# Editing an antibody Fv against a Campylobacter acyltransferase

The target, an acyltransferase from Campylobacter hyointestinalis (possibly a single domain of it): MKWGGVTIGDNFFMGTNSALCGNRGSITIGNNVMIASNCVLRPDNHSIDDTTRPMNTCGCSVGSIIIEDDVWIASNCVILKDVVLKKGSVVAAGAVVNKTFDEYSVIGGVPAKLIKKRK

The starting Fv, heavy chain (HC) and light chain (LC): VH: QVQLKESGPGLVAPSQSLSITCTVSGFSLFFKLMHWVRQPPGKGLEWLGVILGGFMTEYNSALMSRVSISKDNSKSQVFLKMKSLQTDDTAMYYCARFYDRYLEPFPEDDYWGQGTSVTVSS VL: QAVVTQESALTTSPGETVTLTCRSSTGALTEFMEANWVQEKPDHLFTGLIGGTSNRMPGVPARFSGSLIGDKAALTITGAQTEDEAIYFCALHDFFSMVFGGGTKLTVL

Modelled complex:
């Protein structure tokens, strides 16, 4: 399935009130991915460096989010620009993920940190 | 009202395979962890494995070569398969849902099925 | 692989406070490990009492509480009642993987 900057593989599930914000960057989702409720995947940010103008008049930094196969994102998570959730990753509820971790990682917190490895 | 009901073969010969179905009602499987646990006669509980909200699984490392868990979300069913059964695999087999604060936004009740008896005998 | 140890049996009397303990062979519980406590009775087979080490499940009487005592998880029954006679299992888990203890047979005389 394709919608703007979003590409999704097979057996994808997304809970209510979750948003895949691909209009200013790209989100690529592999197979067997589950995203629970109230999650936001945002591959862009507004600039905050110019304090002489309102932030909504500054440019955006755009990038990508990649969710590989067999990833579960629990409820109330935020996945930020240029993050890769590698195969077999689990994101604990309420996490804000601002960096990439190895395959089969359980990650959580604000900002997210490695909790354990599944393998 | 949440209900979990296991259905299995009852009697199985040694070296054969086991298939048990857990049928759930009162909640959706999509975002729930579903566990399998067994209790041999007169003994304690042994965790067999779990299937996560997607199709990810984790298994008891002592049994992982013989255990497989799957599900069918549209039928509200979770499946346990075990191969190469031995007489010490005789047990009550349960599906269960346990509270997990890291994967759920709210506390929910634990739920256990009533169990299904499996006897491995020649 | 961890072994989870519980008292095999305890005896108490109605009105007394009794504490059941649960210990991992790997030592103290890590920051992310949690204990679940489950009651086994003949008519209802299994009832979840405590999850997340100290979180009482809905409908469970207030006399049941969960805690950490040193390097052990603990289930305390404050003011035990005759209907509390049961087998109590502890499960220690690190996210998905679980290990059950051998169970404690509680007799209330």
């Amino acid at each position: 399935m394709k919608w703007g900057g979003v590409t999704i593989g097979d057996n994808f599930f997304m809970g209510t009130n979750s948003a895949l914000c691909g209009n200013r960057g790209s989100i690529t989702i592999g197979n067997n991915v589950m995203i629970a409720s109230n999650c936001v995947l945002r591959p862009d940010n507004h600039s905050i460096d110019d304090t002489t103008r309102p932030m909504n008049t500054c440019g955006c930094s755009v990038g990508s989010i990649i969710i590989e196969d067999d990833v579960w994102i629990a409820s109330n998570c935020v996945i930020l620009k240029d993050v890769v959730l590698k195969k077999g990753s689990v994101v604990a509820a309420g996490a804000v993920v601002n960096k990439t971790f190895d395959e089969y990682s359980v990650i959580g917190g604000v900002p997210a940190k490695l909790i354990k490895k599944r393998k | 009202q949440v209900q979990l009901k296991e259905s299995g073969p009852g009697l199985v010969a040694p070296s054969q395979s086991l298939s048990i179905t857990c049928t759930v009602s009162g909640f959706s499987l999509f975002f729930k962890l579903m566990h399998w646990v067994r209790q041999p006669p007169g003994k304690g509980l042994e965790w067999l494995g779990v299937i996560l909200g997607g199709f990810m699984t984790e298994y008891n490392s002592a049994l992982m070569s013989r255990v497989s868990i799957s599900k069918d979300n549209s039928k509200s069913q979770v499946f346990l398969k075990m191969k190469s059964l031995q007489t010490d695999d005789t047990a009550m087999y349960y599906c269960a849902r346990f509270y997990d604060r890291y994967l759920e936004p709210f506390p929910e009740d634990d739920y256990w099925g009533q169990g299904t008896s499996v006897t491995v005998s020649s | 692989q961890a072994v989870v140890t519980q008292e095999s049996a305890l005896t108490t009397s109605p009105g007394e406070t009794v504490t059941l303990t649960c210990r991992s062979s790997t030592g103290a519980l890590t920051e992310f490990m949690e204990a679940n406590w489950v009651q086994e009775k003949p008519d209802h087979l299994f009832t979840g009492l405590i999850g997340g080490t100290s979180n009482r499940m809905p409908g469970v009487p207030a006399r049941f509480s969960g805690s950490l005592i040193g390097d052990k998880a603990a289930l305390t029954i404050t003011g035990a009642q005759t209907e509390d006679e049961a087998i109590y299992f502890c499960a220690l888990h690190d996210f998905f993987s679980m290990v059950f203890g051998g169970g404690t047979k509680l007799t209330v005389l």

Numbering is sequential along each chain, and residues without HC or LC belong to the target. The site combined a hydrophobic surface (Phe13, Met34, Trp72, Val90, Val106, Ile115) with positively charged Lys116 and Arg118. All structures and binding changes here were computed, not measured. Each round edited the best design so far, called the reference.

## 1. HC Tyr102Val/LC Phe95Gln

For this variant, binding probably deteriorated sharply. HC Tyr102 had made a backbone-to-backbone hydrogen bond with Ala93, while LC Phe95 lay against Ala92, Val106 and Ile115. No reliable pose emerged. A polar glutamine may have suited that greasy patch poorly, though the valine could also have disturbed the HC loop. The starting design remained the reference.

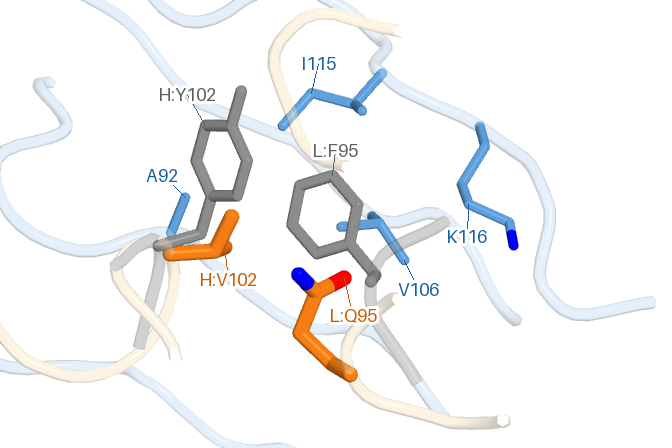
HC Tyr102Val/LC Phe95Gln near Ala92, Val106, Ile115 and Lys116, with old side chains gray, new ones orange and target residues blue. Each close-up shows one of several predicted models, with close polar atoms joined by dashes; the text follows the consensus of the predictions, so the two can differ.

## 2. HC Leu52Tyr/HC Met56Ile

With these edits, predicted binding appeared greatly diminished, and both were dropped. HC Leu52 and HC Met56 had both rested on Trp72, with the methionine also reaching Val71, Val90 and Arg118. The variant could not be placed confidently, but a bulky ring and a shorter, branched side chain may have fitted badly around the tryptophan.

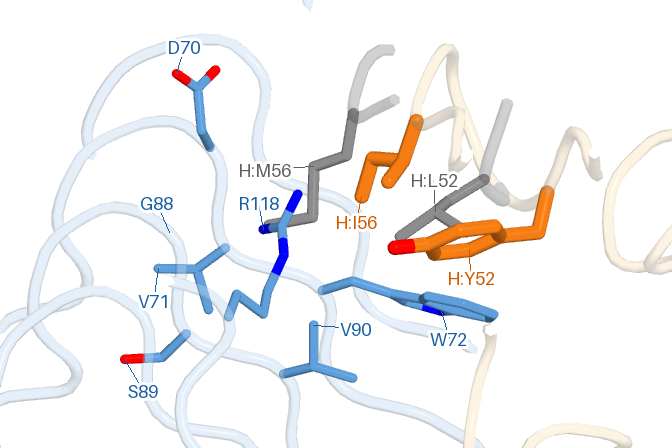
HC Leu52Tyr/HC Met56Ile beside Trp72, Val90 and Arg118.

## 3. HC Thr57Leu/LC Phe32Leu

It seemed from the model that this variant bound less strongly than the reference, which stayed. HC Thr57 had hydrogen-bonded to Arg118 through its backbone, and LC Phe32 had covered Ile115. The new pose was uncertain. Leucine keeps the same backbone groups, so lost ring packing on Ile115 was a plausible, unproven cause.

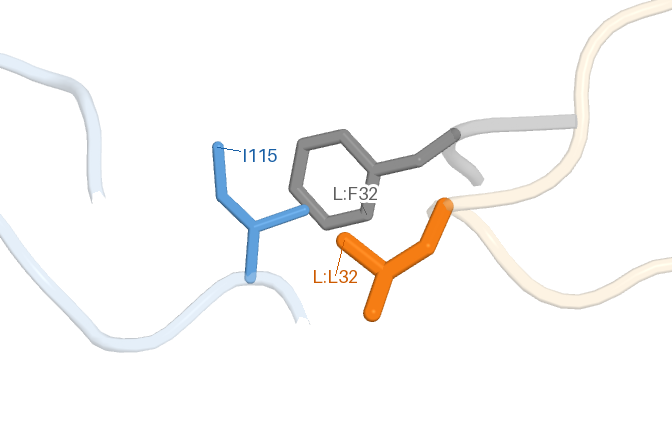
LC Phe32Leu next to Ile115.

## 4. HC Phe30Ile/HC Phe98Leu/LC Phe95Val/LC Phe96Thr

From what the model said, this set likely enhanced binding, and it became the reference. LC Val95 kept the old ring's contacts with Val106 and Ile115 but gave up Ala92. LC Thr96 traded packing on Val90 for a hydrogen bond to Lys116. HC Ile30 only grazed Met34, where phenylalanine had pressed on it and Phe13. Neither residue at HC 98 touched the target consistently.

Elsewhere, LC Glu31 gained a salt bridge to Lys113, LC Phe32 packed against that lysine, and HC Glu58 against Arg118, while HC Pro105 left Ser75. Smaller side chains may have let the LC settle against the lysines, though no single edit could be credited.

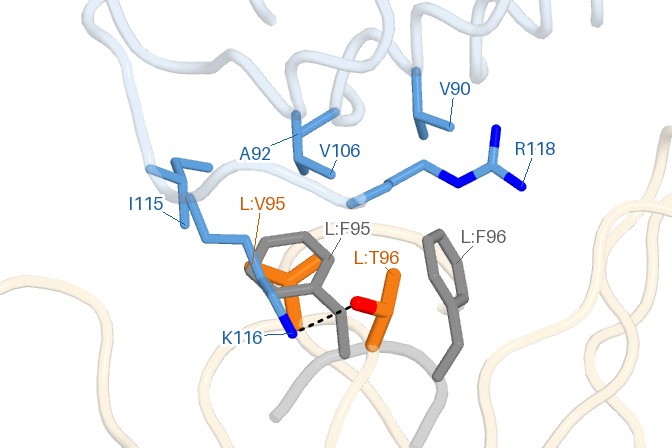
LC Phe95Val/LC Phe96Thr among Val90, Val106, Ile115 and Lys116.

## 5. HC Phe31Leu/HC Gly53Tyr/LC Phe32Leu/LC Ser97Tyr

Modelled binding for this variant probably fell steeply, so it was discarded. HC Phe31 had sat on Gly15, Met34 and Ala36, LC Phe32 on Lys113 and Ile115, and LC Ser97 had hydrogen-bonded to Lys116. HC Gly53 had just brushed Met34 and Trp72, perhaps leaving no room for tyrosine. Without a dependable pose, these possible causes could not be separated.

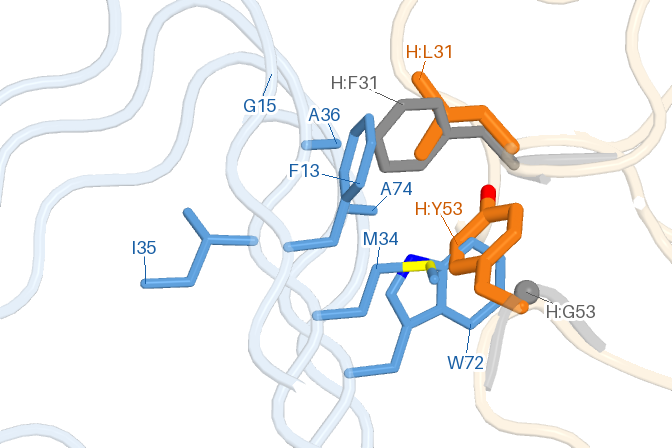
HC Phe31Leu/HC Gly53Tyr laid onto the reference pose, near Gly15, Met34, Ala36 and Trp72.

## 6. HC Gly53Phe/HC Glu58Gln

In the presence of this pair, computed binding appeared much weaker, and the reference stood. HC Glu58 had packed against Arg118 and formed a salt bridge, which neutral glutamine cannot make. Phenylalanine may also have crowded Met34 and Trp72, although the model found no convincing arrangement to confirm it.

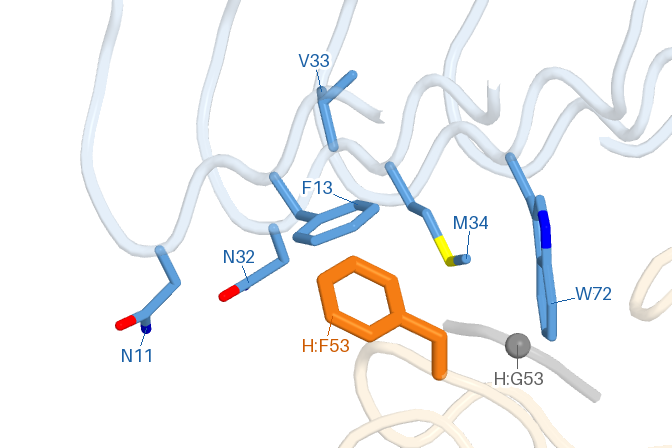
HC Gly53Phe near Phe13, Met34 and Trp72.

## 7. HC Leu33Asp/HC Met56Ile

This variant seemed, by prediction, to bind far less strongly than the reference and was set aside. Both original residues had leaned on Trp72, and no trustworthy pose replaced theirs. Burying aspartate against an indole ring would probably be costly. HC Met56Ile had also appeared in round 2, making it suspect too.

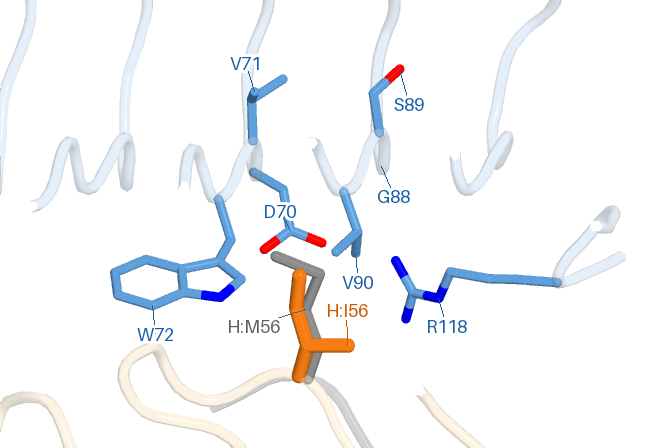
HC Met56Ile beside Trp72, Val90 and Arg118.

## 8. HC Phe31Ile/LC Phe32Pro/LC Asp94Asn/LC Val95Ile

According to the model, these edits likely diminished binding severely, and none was kept. They removed the rings lying on Met34 and Ile115, neutralized LC Asp94's salt bridge to Lys116, and enlarged the side chain facing Val106. With the pose unresolved, any of these could have contributed.

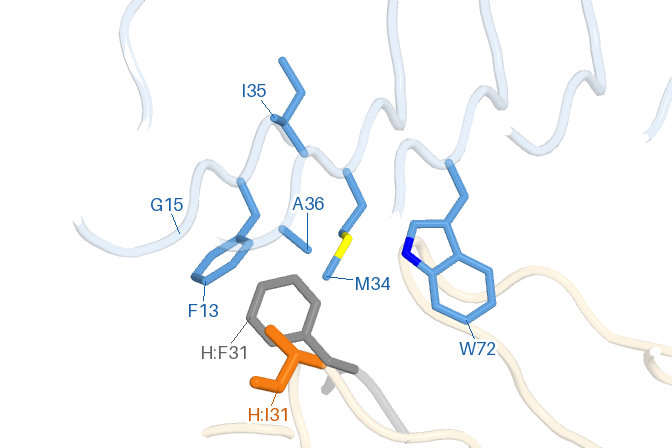
HC Phe31Ile near Gly15, Met34 and Ala36.

## 9. HC Phe31Tyr/HC Leu33Ile/HC Glu58Asp/LC Ser97Phe

For this variant, predicted binding probably deteriorated, leaving the reference unchanged. HC Tyr31 held Met34 and Ala36, exchanged Gly15 for Phe13, and hydrogen-bonded to Ser37. HC Ile33 still touched Trp72. The shorter HC Asp58 kept the salt bridge to Arg118 but lost the packing, and LC Phe97, lacking a hydroxyl, only skimmed Lys116. Those losses at the basic residues may have outweighed the new hydrogen bond.

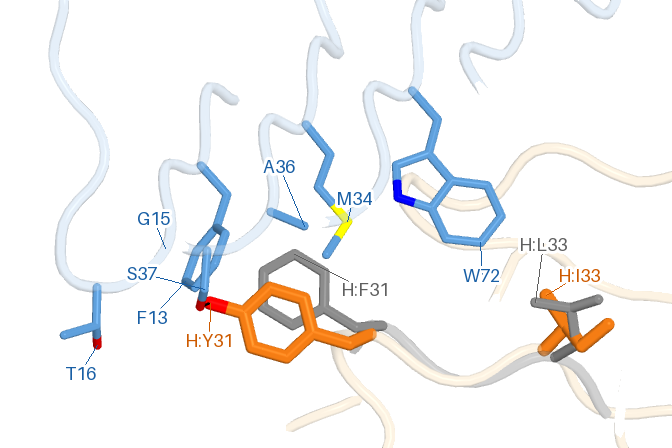
HC Phe31Tyr/HC Leu33Ile near Phe13, Met34, Ser37 and Trp72.

## 10. HC Phe31Arg/LC Phe32Ile

With this pair, modelled binding appeared sharply reduced, and neither edit went forward. The rings had covered Gly15, Met34 and Ala36 on the HC side, and Lys113 and Ile115 on the LC side. The variant's placement was unreliable. Arginine would bring charge to a nonpolar patch, and isoleucine offers less flat surface than phenylalanine.

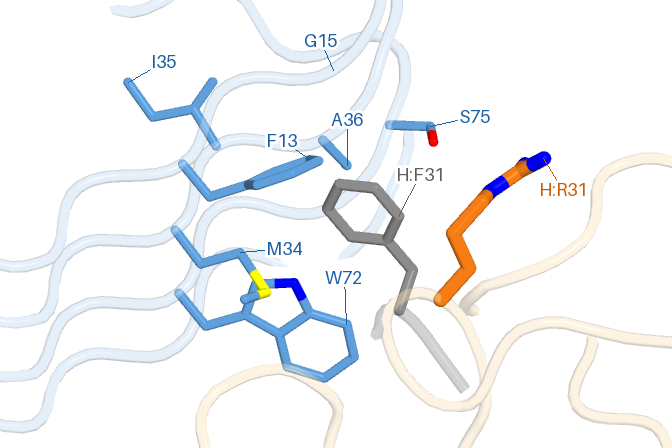
HC Phe31Arg laid onto the reference pose, near Gly15, Met34 and Ala36.

## 11. HC Gly53Val/LC Asp94Glu

It seemed that this variant bound far more weakly than the reference in the model, so it was dropped. No clear pose formed. Glutamate preserved the charge that had paired with Lys116, though its extra length could have spoiled the geometry. As in rounds 5 and 6, a side chain at HC 53 may have crowded Met34 and Trp72.

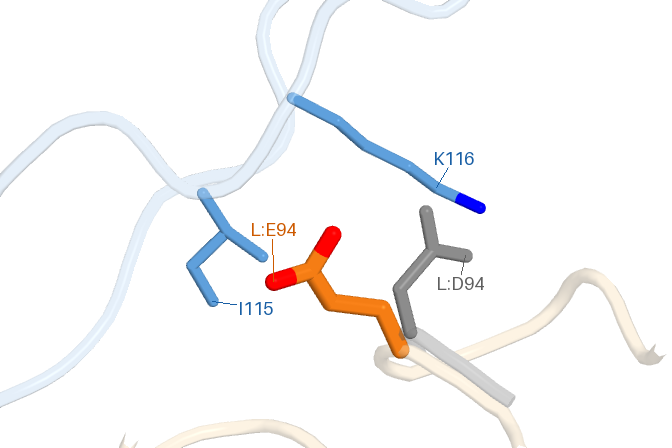
LC Asp94Glu beside Ile115 and Lys116.

## 12. HC Tyr102Phe/LC Ser97Thr

From what the model said, this pair likely enhanced binding, and it became the reference. HC Phe102 kept the backbone hydrogen bond to Ala93, though not the tyrosine's packing on Ala92. LC Thr97 preserved the hydrogen bond to Lys116, and LC Phe32 gained contact with Gly108. Both edits conserved the polar contacts, so a subtly improved fit was a possible explanation.

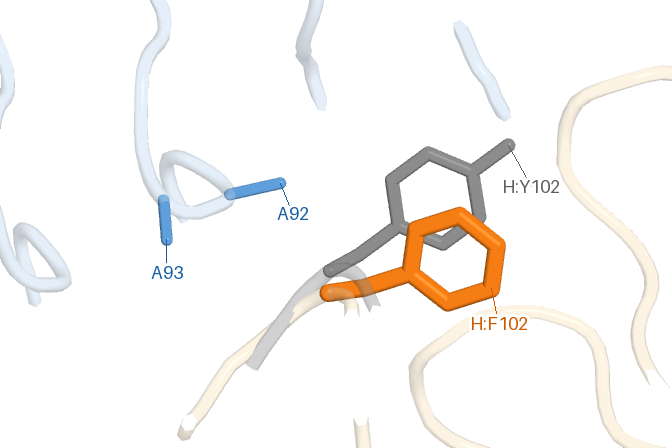
HC Tyr102Phe beside Ala92 and Ala93.

## 13. HC Asp100Asn/LC Met57Ile

For this variant, predicted binding probably improved, and both edits were carried forward. Neither position made steady contact with the target before or after, so the contacts did not explain the gain.

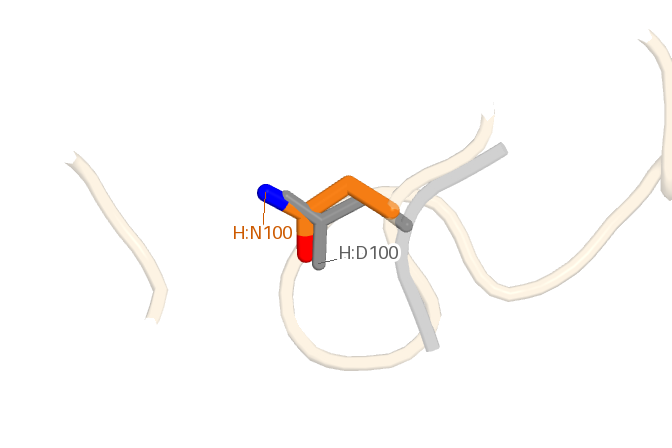
HC Asp100Asn, with no target residue close enough to draw.

## 14. HC Gly54Glu/HC Pro105Met

In the presence of these edits, computed binding appeared diminished, and the reference held. HC Glu54 packed on Phe13 and Met34, where glycine had merely brushed Met34. HC Met105 lay on Ser75 and Asn76 instead of the proline's Ala93. HC Phe55 picked up Phe13, Asn32 and Met34, while HC Ile30 lost its contact with Phe13 and HC Met56 with Gly88. Placing a charge against nonpolar residues, or losing proline's rigidity, may have outweighed the new packing.

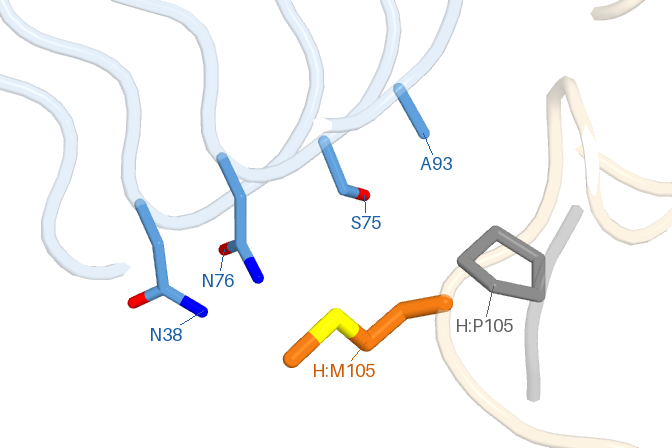
HC Pro105Met near Ser75, Asn76 and Ala93.

## 15. HC Phe55Arg/HC Pro105Met

This variant seemed, by prediction, to bind less strongly than the reference and was not kept. HC Arg55 hydrogen-bonded to Asn32, where phenylalanine had made no lasting contact. HC Met105 retained Ala93 and added Asn76, and HC Met56 gained Val71. These additions did not explain the decline, but the edit shared with round 14 suggested that proline helped shape the loop.

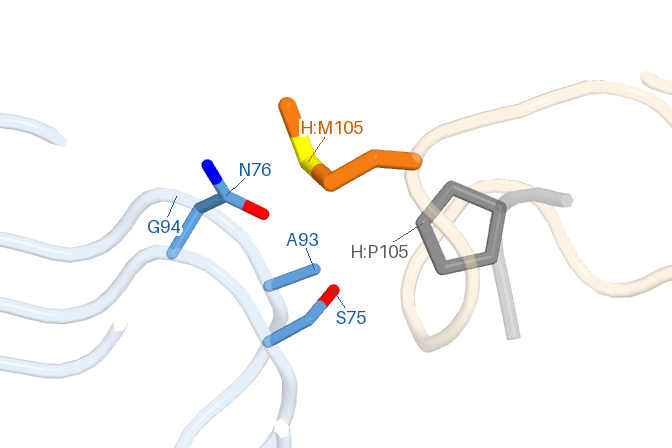
HC Pro105Met near Asn76 and Ala93.

## The resulting design

The best design came from round 13 and combined the edits of rounds 4, 12 and 13. It was predicted to bind far better than the start, with moderate confidence in its interface.

Its sequence: VH: QVQLKESGPGLVAPSQSLSITCTVSGFSLIFKLMHWVRQPPGKGLEWLGVILGGFMTEYNSALMSRVSISKDNSKSQVFLKMKSLQTDDTAMYYCARLYNRFLEPFPEDDYWGQGTSVTVSS VL: QAVVTQESALTTSPGETVTLTCRSSTGALTEFMEANWVQEKPDHLFTGLIGGTSNRIPGVPARFSGSLIGDKAALTITGAQTEDEAIYFCALHDVTTMVFGGGTKLTVL

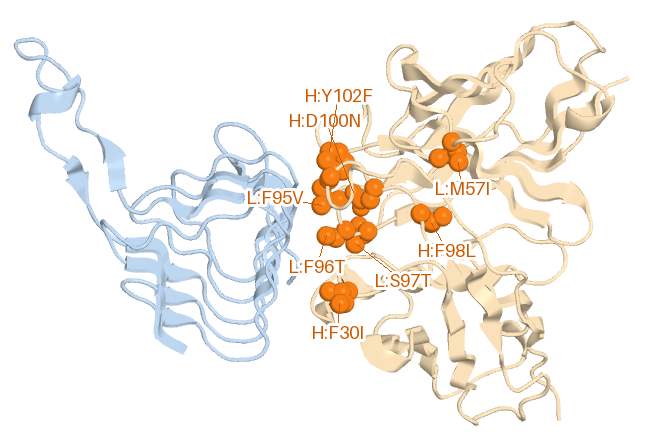
The final complex, with the target pale blue, the binder pale orange and side chains changed from the start as orange spheres.

## What this target wants

Edits always came in groups, so individual preferences remain inferences. On the nonpolar surface, the predictions favored HC Leu33, HC Leu52, HC Met56 and HC Leu103 around Trp72, phenylalanine at HC 31 on Met34 and Ala36, and phenylalanine at LC 32 across Lys113 and Ile115. Compact LC Val95 suited Val106 and Ile115.

For the basic residues, they favored acidic partners: HC Glu58 for Arg118, LC Glu31 for Lys113 and LC Asp94 for Lys116, supported by the small hydroxyl side chains of LC Thr96 and LC Thr97. Backbone hydrogen bonds from HC Thr57 to Arg118 and HC Phe102 to Ala93 completed the interface.

The predictions disfavored variants that added a side chain at HC Gly53, put charge on the hydrophobic patches, shortened or neutralized HC Glu58, or replaced HC Phe31, HC Met56, HC Pro105, LC Phe32 or LC Asp94.